User: The target is the SUKH-3 immunity protein of a toxin-antitoxin system from Actinomycetes.

Target sequence: MIELGADPVGRIRQIFAAAVADGLRGDSVSGASDAEIDAWATGQGARAVPAAVREVLRLLGRDHGLWLAGSSLGVVAVQRQAKNHLVATLPSLGDPLVDPEGALVLVDHQSYTFHVVDGADLDLPDPPVWLVTEREGSEKRWGTVSFWFRALTPDVARLRERLEIMQELDSGRVPGWARFIEPR

Starting binder sequence: MKKESLREILERLLKLLFVLFPEFVRQIKSGGDPEFLRALIEEMQEVMEDIEEVLERMKEEEGR

The two are predicted to dock like this:
């Protein structure tokens, strides 16, 4: 059973540790340094990095492995260009953010869908995360970054079970995601 | 390691669908990210392919 800690940093660490315990390869992700995280936020025009965001990026900020494998996430993949696209899209969605210029883009999927922390919320240790989709709308989809991280954490136990079944079948198939899972 | 019967493997595959399908429904109800929906569909398709493989092998075993 995963026990959520008293603070968001502890919760994020526990979620990640559970994934590793279920079989996630530790070397399938790599974290960013605080200096890299600070430069990334400054490059987006953000005034601060919430503690929960910083912890996620310390864990997987350079290489996010299984987390949203088809999207851009982290300090290498999500840069000023993603922010510019977000800012350009928001007026057509009714300007939902209080501080779009100061917002942090956490995830960019082909400049169509974004996961965003409002610039006005950056002083909160575990702020809400918005889902913004071009031509569709925006919504405060996750109440906190720590919940966002939990919700988007891959079900490693399920993937490991699938891999074990494929081995029992001796199918010869090796899916791309298998490289992220520890063999038994 | 003890090798499981094809029936046991089929049951495990069905349990995976029981995990995947409610997750897919939850994502649709929440207006979930299209990439998440696509990934879940692909995973369900892969599990169904494994189920088909198991069913084919079960037919062959019954033919003995």
């Amino acid at each position: 059973m995963i026990e959520l800690g008293a603070d968001p940093v502890g919760r994020i660490r526990q979620i990640f540790a559970a994934a590793v315990a279920d079989g996630l390869r530790g070397d399938s992700v790599s974290g960013a340094s605080d200096a890299e995280i600070d430069a990334w936020a400054t490059g987006q025009g953000a005034r601060a990095v919430p503690a929960a965001v910083r912890e996620v990026l310390r864990l997987l900020g350079r290489d996010h492995g299984l987390w949203l494998a088809g999207s851009s996430l982290g300090v290498v993949a999500v840069q000023r260009q993603a922010k510019n696209h977000l800012v350009a899209t928001l007026p057509s969605l009714g300007d939902p953010l209080v501080d779009p210029e100061g917002a942090l883009v956490l995830v960019d999927h082909q400049s169509y869908t974004f996961h965003v922390v409002d610039g006005a919320d950056l002083d909160l240790p575990d702020p809400p995360v918005w889902l913004v989709t071009e031509r569709e709308g925006s919504e405060k989809r996750w109440g906190t970054v720590s919940f966002w991280f939990r919700a988007l954490t891959p079900d490693v136990a399920r993937l490991r079970e699938r891999l074990e079944i494929m081995q029992e079948l001796d199918s010869g198939r090796v899916p791309g995601w298998a490289r992220f899972i520890e063999p038994r | 390691m003890k090798k499981e019967s094809l029936r046991e493997i089929l049951e495990r595959l069905l349990k995976l669908l029981f995990v995947l399908f409610p997750e897919f429904v939850r994502q649709i109800k929440s207006g979930g990210d299209p990439e998440f929906l696509r990934a879940l569909i692909e995973e369900m398709q892969e599990v169904m392919e494994d189920i088909e493989e198991v069913l084919e092998r079960m037919k062959e075993e019954e033919g003995r």

Model: All structures here are computed models, so every effect on binding is a prediction rather than a measurement.

User: The first trial is E35K. The binder's E35 lies against the target's H109 and hydrogen-bonds to it. What happens?

Model: Predicted binding is about the same, so the starting design remains the template. K35 still touches H109 without the hydrogen bond, which suggests that bond matters little.

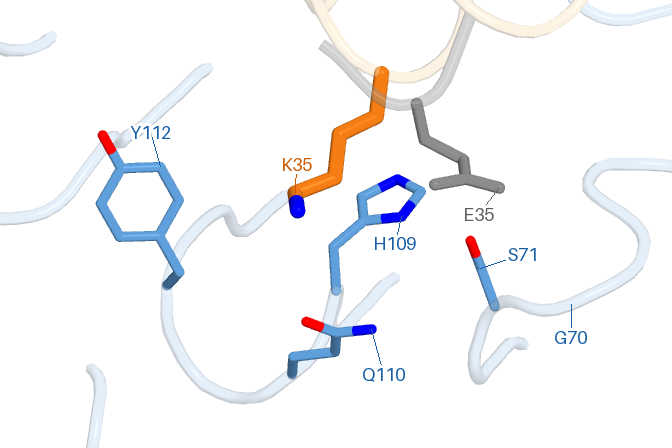
E35K near the target's H109, with the old side chain gray, the new one orange and target residues blue. Here and below, any dashes link polar atoms that lie close in one sampled model; the discussion ignores those that don't recur across predictions.

User: What about R57E? The binder's R57 rests on the target's L169 and hydrogen-bonds to its backbone.

Model: This is a predicted loss, and the mutation is dropped. The model cannot place the binder reliably. Glutamate is shorter and cannot donate a hydrogen bond to a backbone carbonyl, which may explain it.

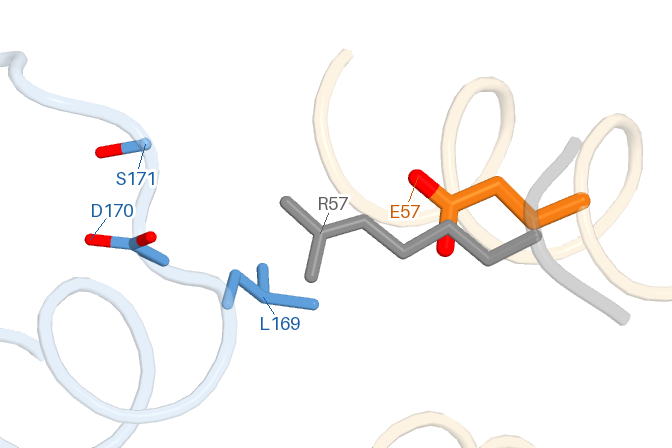
R57E beside the target's L169, D170 and S171.

User: Next is I9T+L13D+E43P. I9 touches the target's E168 and L169, L13 touches its I165, and E43 forms salt bridges with its R158 and R162.

Model: The variant is expected to be a much weaker binder, with no dependable pose. Polar groups replace hydrophobic contacts, and proline both removes a charge and disrupts a helix. Any of these could be responsible.

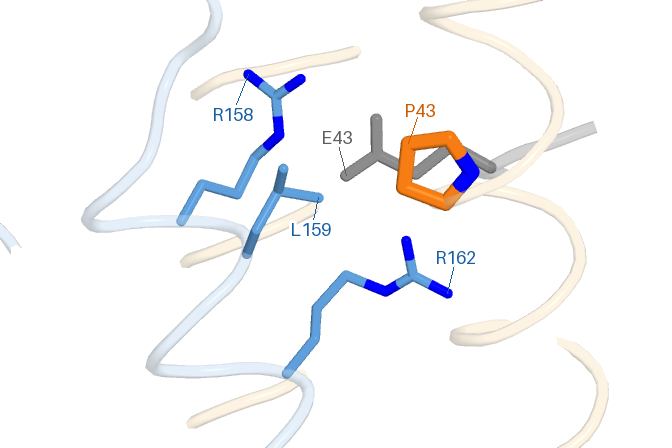
E43P, laid onto the template's pose, with the target's R158, L159 and R162.

User: And E43K+D50T? E43 pairs with those same arginines, while D50 touches the target's L169 and pairs with its R173.

Model: A large loss is predicted, and the binder's position becomes uncertain. Lysine would face positively charged arginines and threonine cannot form a salt bridge, though the two effects cannot be separated here.

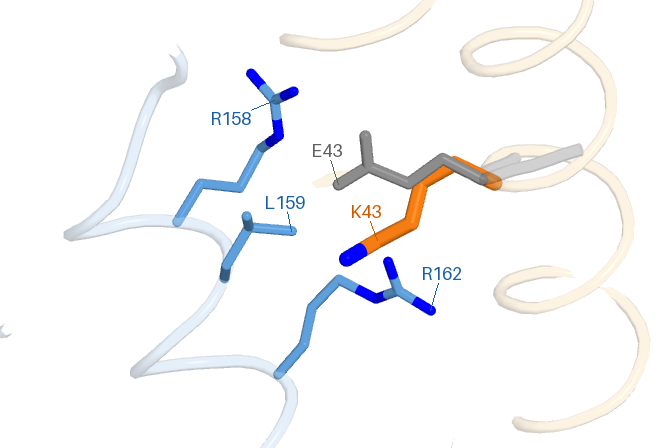
E43K, overlaid on the template's pose, near the target's R158, L159 and R162.

User: How does I9F+E46I fare? I9 sits against the target's E168 and L169, and E46 has a salt bridge to its R162.

Model: Predicted binding drops sharply, and no convincing complex emerges. Phenylalanine may be too bulky at position 9, or R162 may miss its acidic partner.

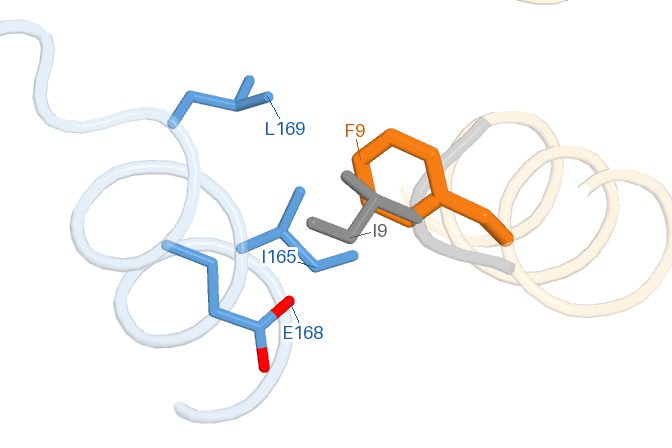
I9F with the target's I165, E168 and L169.

User: Now A39R, in the binder's second helix, where alanine makes no consistent contact with the target.

Model: This is a predicted gain, and the variant becomes the template. R39 reaches the target's L68. Its long hydrocarbon stem probably covers a hydrophobic loop residue that alanine is too short to reach.

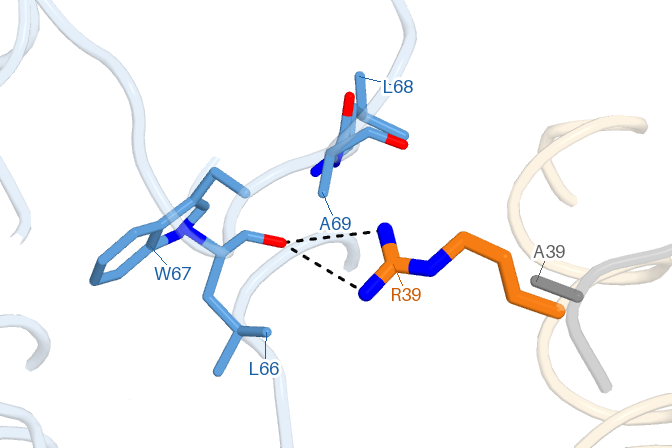
A39R beside the target's L66, W67, L68 and A69.

User: Then R12E+L16Y+R39V. R12 pairs with the target's E161 and E164 and touches its I165. L16 lies against the target's R158, E161 and R162, and R39 against its L68.

Model: Expect a far weaker binder, one the model cannot dock with confidence. Plausible causes include E12 repelling the glutamates, tyrosine crowding the target's helix and valine falling short of L68. The template stays.

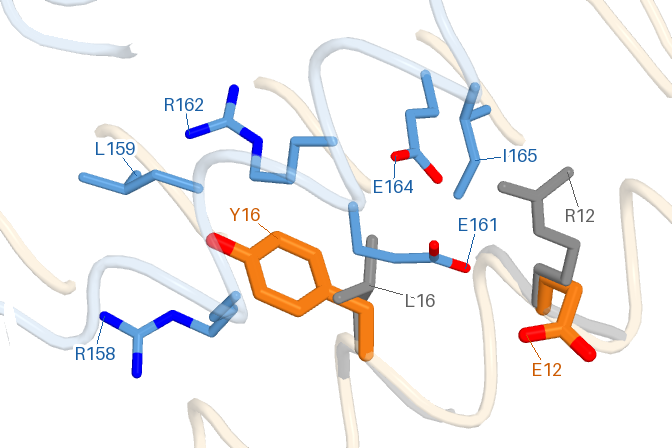
L16Y and R12E, laid onto the template's pose, with the target's R158, E161, R162 and E164.

User: What does L20I+R38E do? L20 touches the target's R158, and R38 has no lasting target contact.

Model: The result is expected to be a stronger binder, and both mutations enter the template. I20 still touches R158, and E38 stays off the interface. Elsewhere, the binder's V19 meets R158, its Q27 hydrogen-bonds to the backbone of the target's A151, and its D33 settles against the target's W142. The binder may sit slightly differently, but neither mutation can be credited alone.

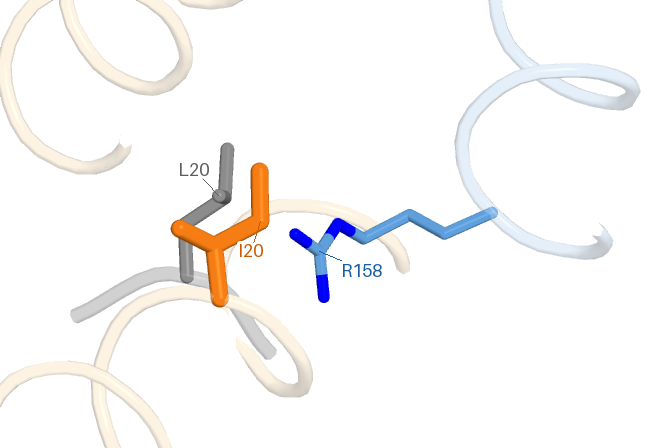
L20I next to the target's R158.

User: Consider M1N+L16V+V47A. M1 makes no regular contact, L16 lies on the target's R158, E161 and R162, and V47 also touches R162.

Model: The prediction is a large loss, without a trustworthy pose. Shrinking positions 16 and 47 together may leave too little packing around R162, though neither is tested separately.

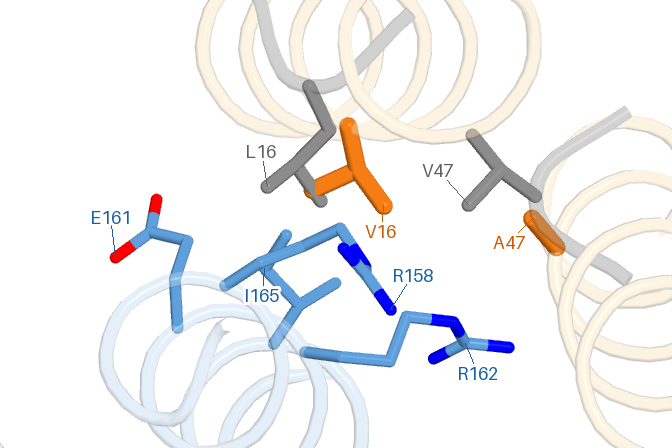
L16V and V47A with the target's R158, E161, R162 and I165.

User: What about E35R+D50N+V54A? E35 hydrogen-bonds to the target's H109, D50 pairs with its R173, and both D50 and V54 touch its L169.

Model: This variant is expected to bind much more weakly. R35 only grazes the target's H109 and the loop from A69 to S71. N50 keeps L169 but loses the salt bridge, and A54 hardly reaches L169. Several first-helix contacts also disappear. Since lysine is tolerated at 35, positions 50 and 54 are the likelier culprits.

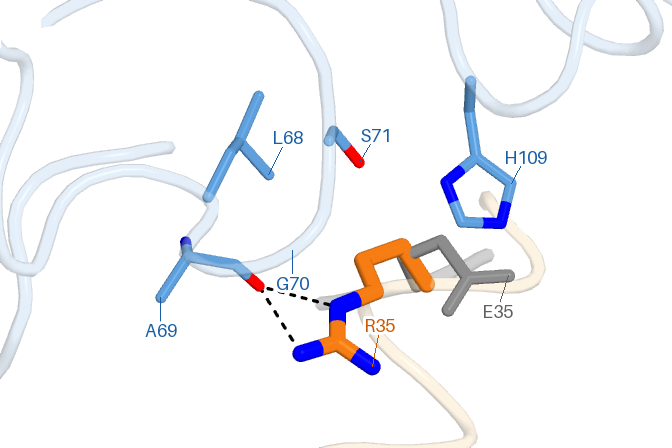
E35R near the target's A69, G70, S71 and H109.

User: And D50F alone, replacing the aspartate that touches the target's L169 and pairs with its R173?

Model: It is a predicted loss and is not kept. F50 contacts the target's M166, L169 and S171, but the salt bridge is gone and the binder's R57 no longer rests on L169. The added hydrophobic surface apparently does not make up for those changes.

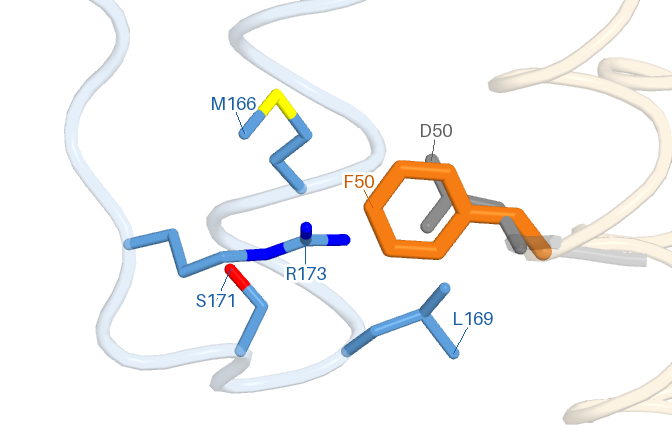
D50F among the target's M166, L169, S171 and R173.

User: Next comes E35I+E53Y. E35 is hydrogen-bonded to the target's H109, while E53 has no stable contact.

Model: Predicted binding is essentially unchanged, so the template stands. I35 touches the target's L68 and H109, and Y53 its L169 and S171. The binder's D33 and F36 gain contacts while its L16, V19 and Q27 lose some, so the changes may cancel.

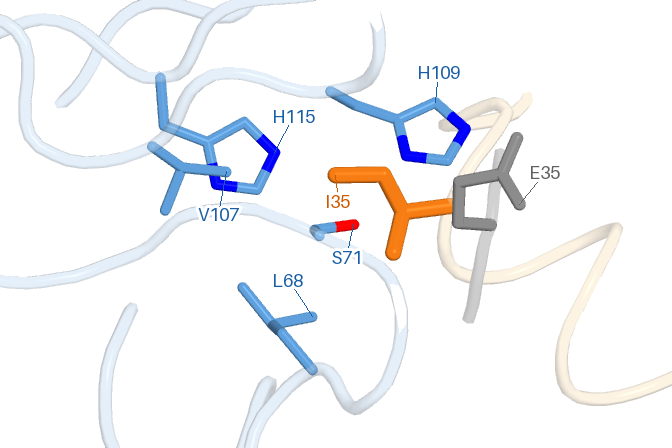
E35I with the target's L68, S71 and H109.

User: How about D33E+V54I? D33, in the loop between the binder's helices, hydrogen-bonds to the target's H115 and touches its W142. V54 touches the target's L169.

Model: Although each side chain grows by just one carbon, a large loss is predicted. Both keep their partners, and the binder's D50 gains a salt bridge to the target's R162. However, the binder's Q27, P34 and E43 lose contacts with the target's A151, L131 and R158, respectively. The extra bulk might shift the binder, but the contacts don't explain so large a drop.

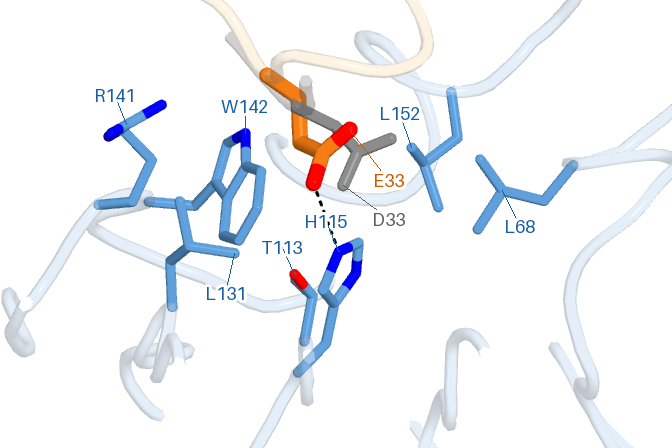
D33E near the target's H115, L131 and W142.

User: Then G32S+D33N+E43V. The backbone of G32 hydrogen-bonds to the target's R141, D33 engages its H115 and W142, and E43 pairs with its R158 and R162.

Model: A much weaker binder is expected, and its placement is unresolved. Serine may strain a turn that suits glycine, and the other mutations each remove a negative charge from the interface.

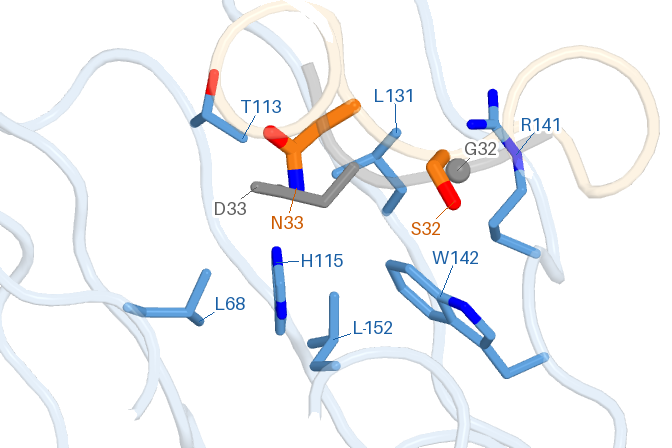
G32S and D33N, overlaid on the template's pose, with the target's H115, R141 and W142.

User: What happens with L16V+V19K+E23H, all in the first helix? L16 touches the target's R158, E161 and R162, V19 touches R158, and E23 has no persistent contact.

Model: This is a large predicted gain, and all three join the template. V16 keeps R158 and R162, K19 only brushes R158, and H23 hydrogen-bonds to it. The binder's D33 takes over from E35 in hydrogen-bonding to the target's H109, while its E43 packs less against R158. The new bond from H23 may help, but no mutation is isolated. L16V also appears in an earlier predicted loss, so its effect probably depends on the accompanying mutations.

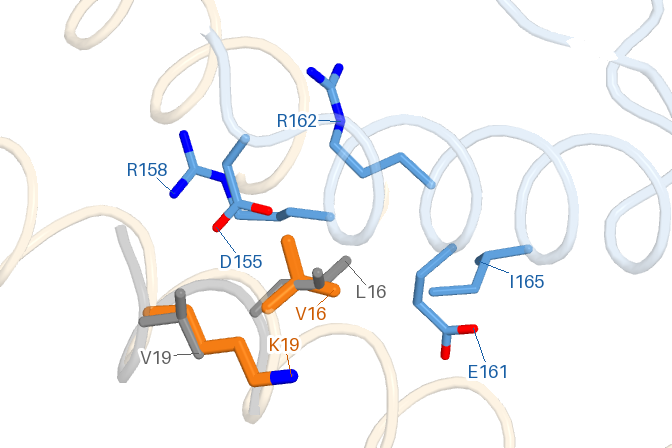
L16V and V19K with the target's D155, R158, E161 and R162.

User: And I20Y+L40Q? I20 rests against the target's R158, and L40 makes only glancing contact with it.

Model: Binding is predicted to be far weaker, with no reliable pose, so neither is kept. Tyrosine may crowd R158, or glutamine may disturb the binder's own hydrophobic packing.

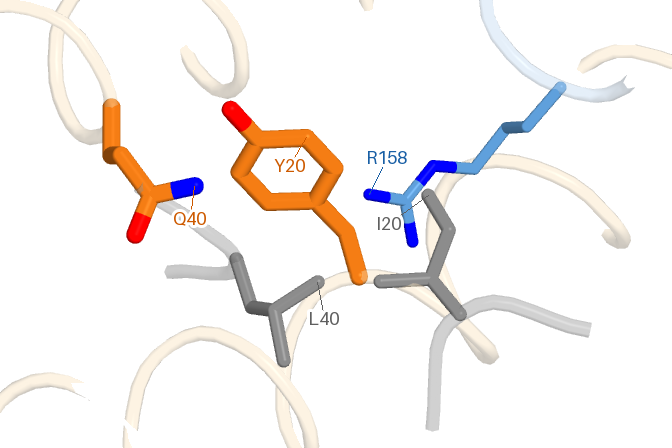
I20Y and L40Q near the target's R158.

User: Which design is best overall, and what does this target want from a binder?

Model: The best carries L16V+V19K+L20I+E23H+R38E+A39R. It is expected to be a much stronger binder than the starting design, and its interface is modelled with confidence.

Final sequence: MKKESLREILERLLKVLFKIFPHFVRQIKSGGDPEFLERLIEEMQEVMEDIEEVLERMKEEEGR

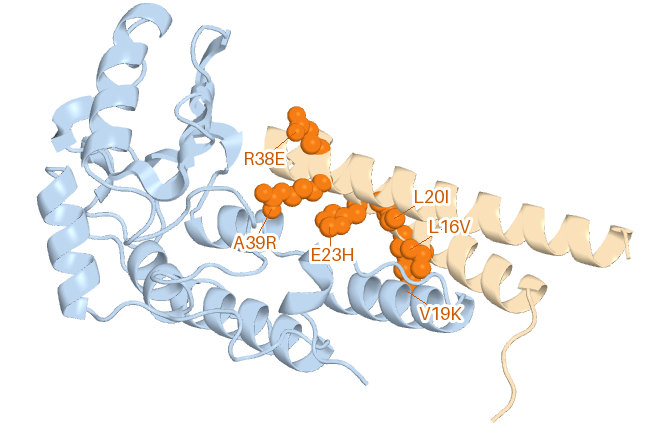
The final complex, with the target pale blue, the binder pale orange and side chains that differ from the start as orange spheres.

The predictions favor complementary charges along the target's helix. The binder's E43 and E46 meet the target's R162, E43 also meets R158, and the binder's R12 pairs with the target's E161 and E164. Modest aliphatic side chains at binder positions 9, 13, 16, 20, 47 and 54 cover the target's I165, L169 and arginine stems, while the binder's H23 hydrogen-bonds to R158. Much of this rests on contacts and combined mutations.

Single mutations give firmer support to arginine at binder position 39, against the target's L68, and at 57, by the backbone of its L169. They also favor aspartate over phenylalanine at 50, although the salt bridge to the target's R173 is absent from the final model.

At the other end, the models favor keeping the binder's G31, G32 and D33 against the target's R141, W142, H109 and H115, with the binder's F36 on the target's L68 and L152. Binder position 35 tolerates varied side chains. The predictions argue against reversing paired charges, replacing E43, putting aromatic rings at 9, 16, 20 or 50, and shrinking several packing residues at once.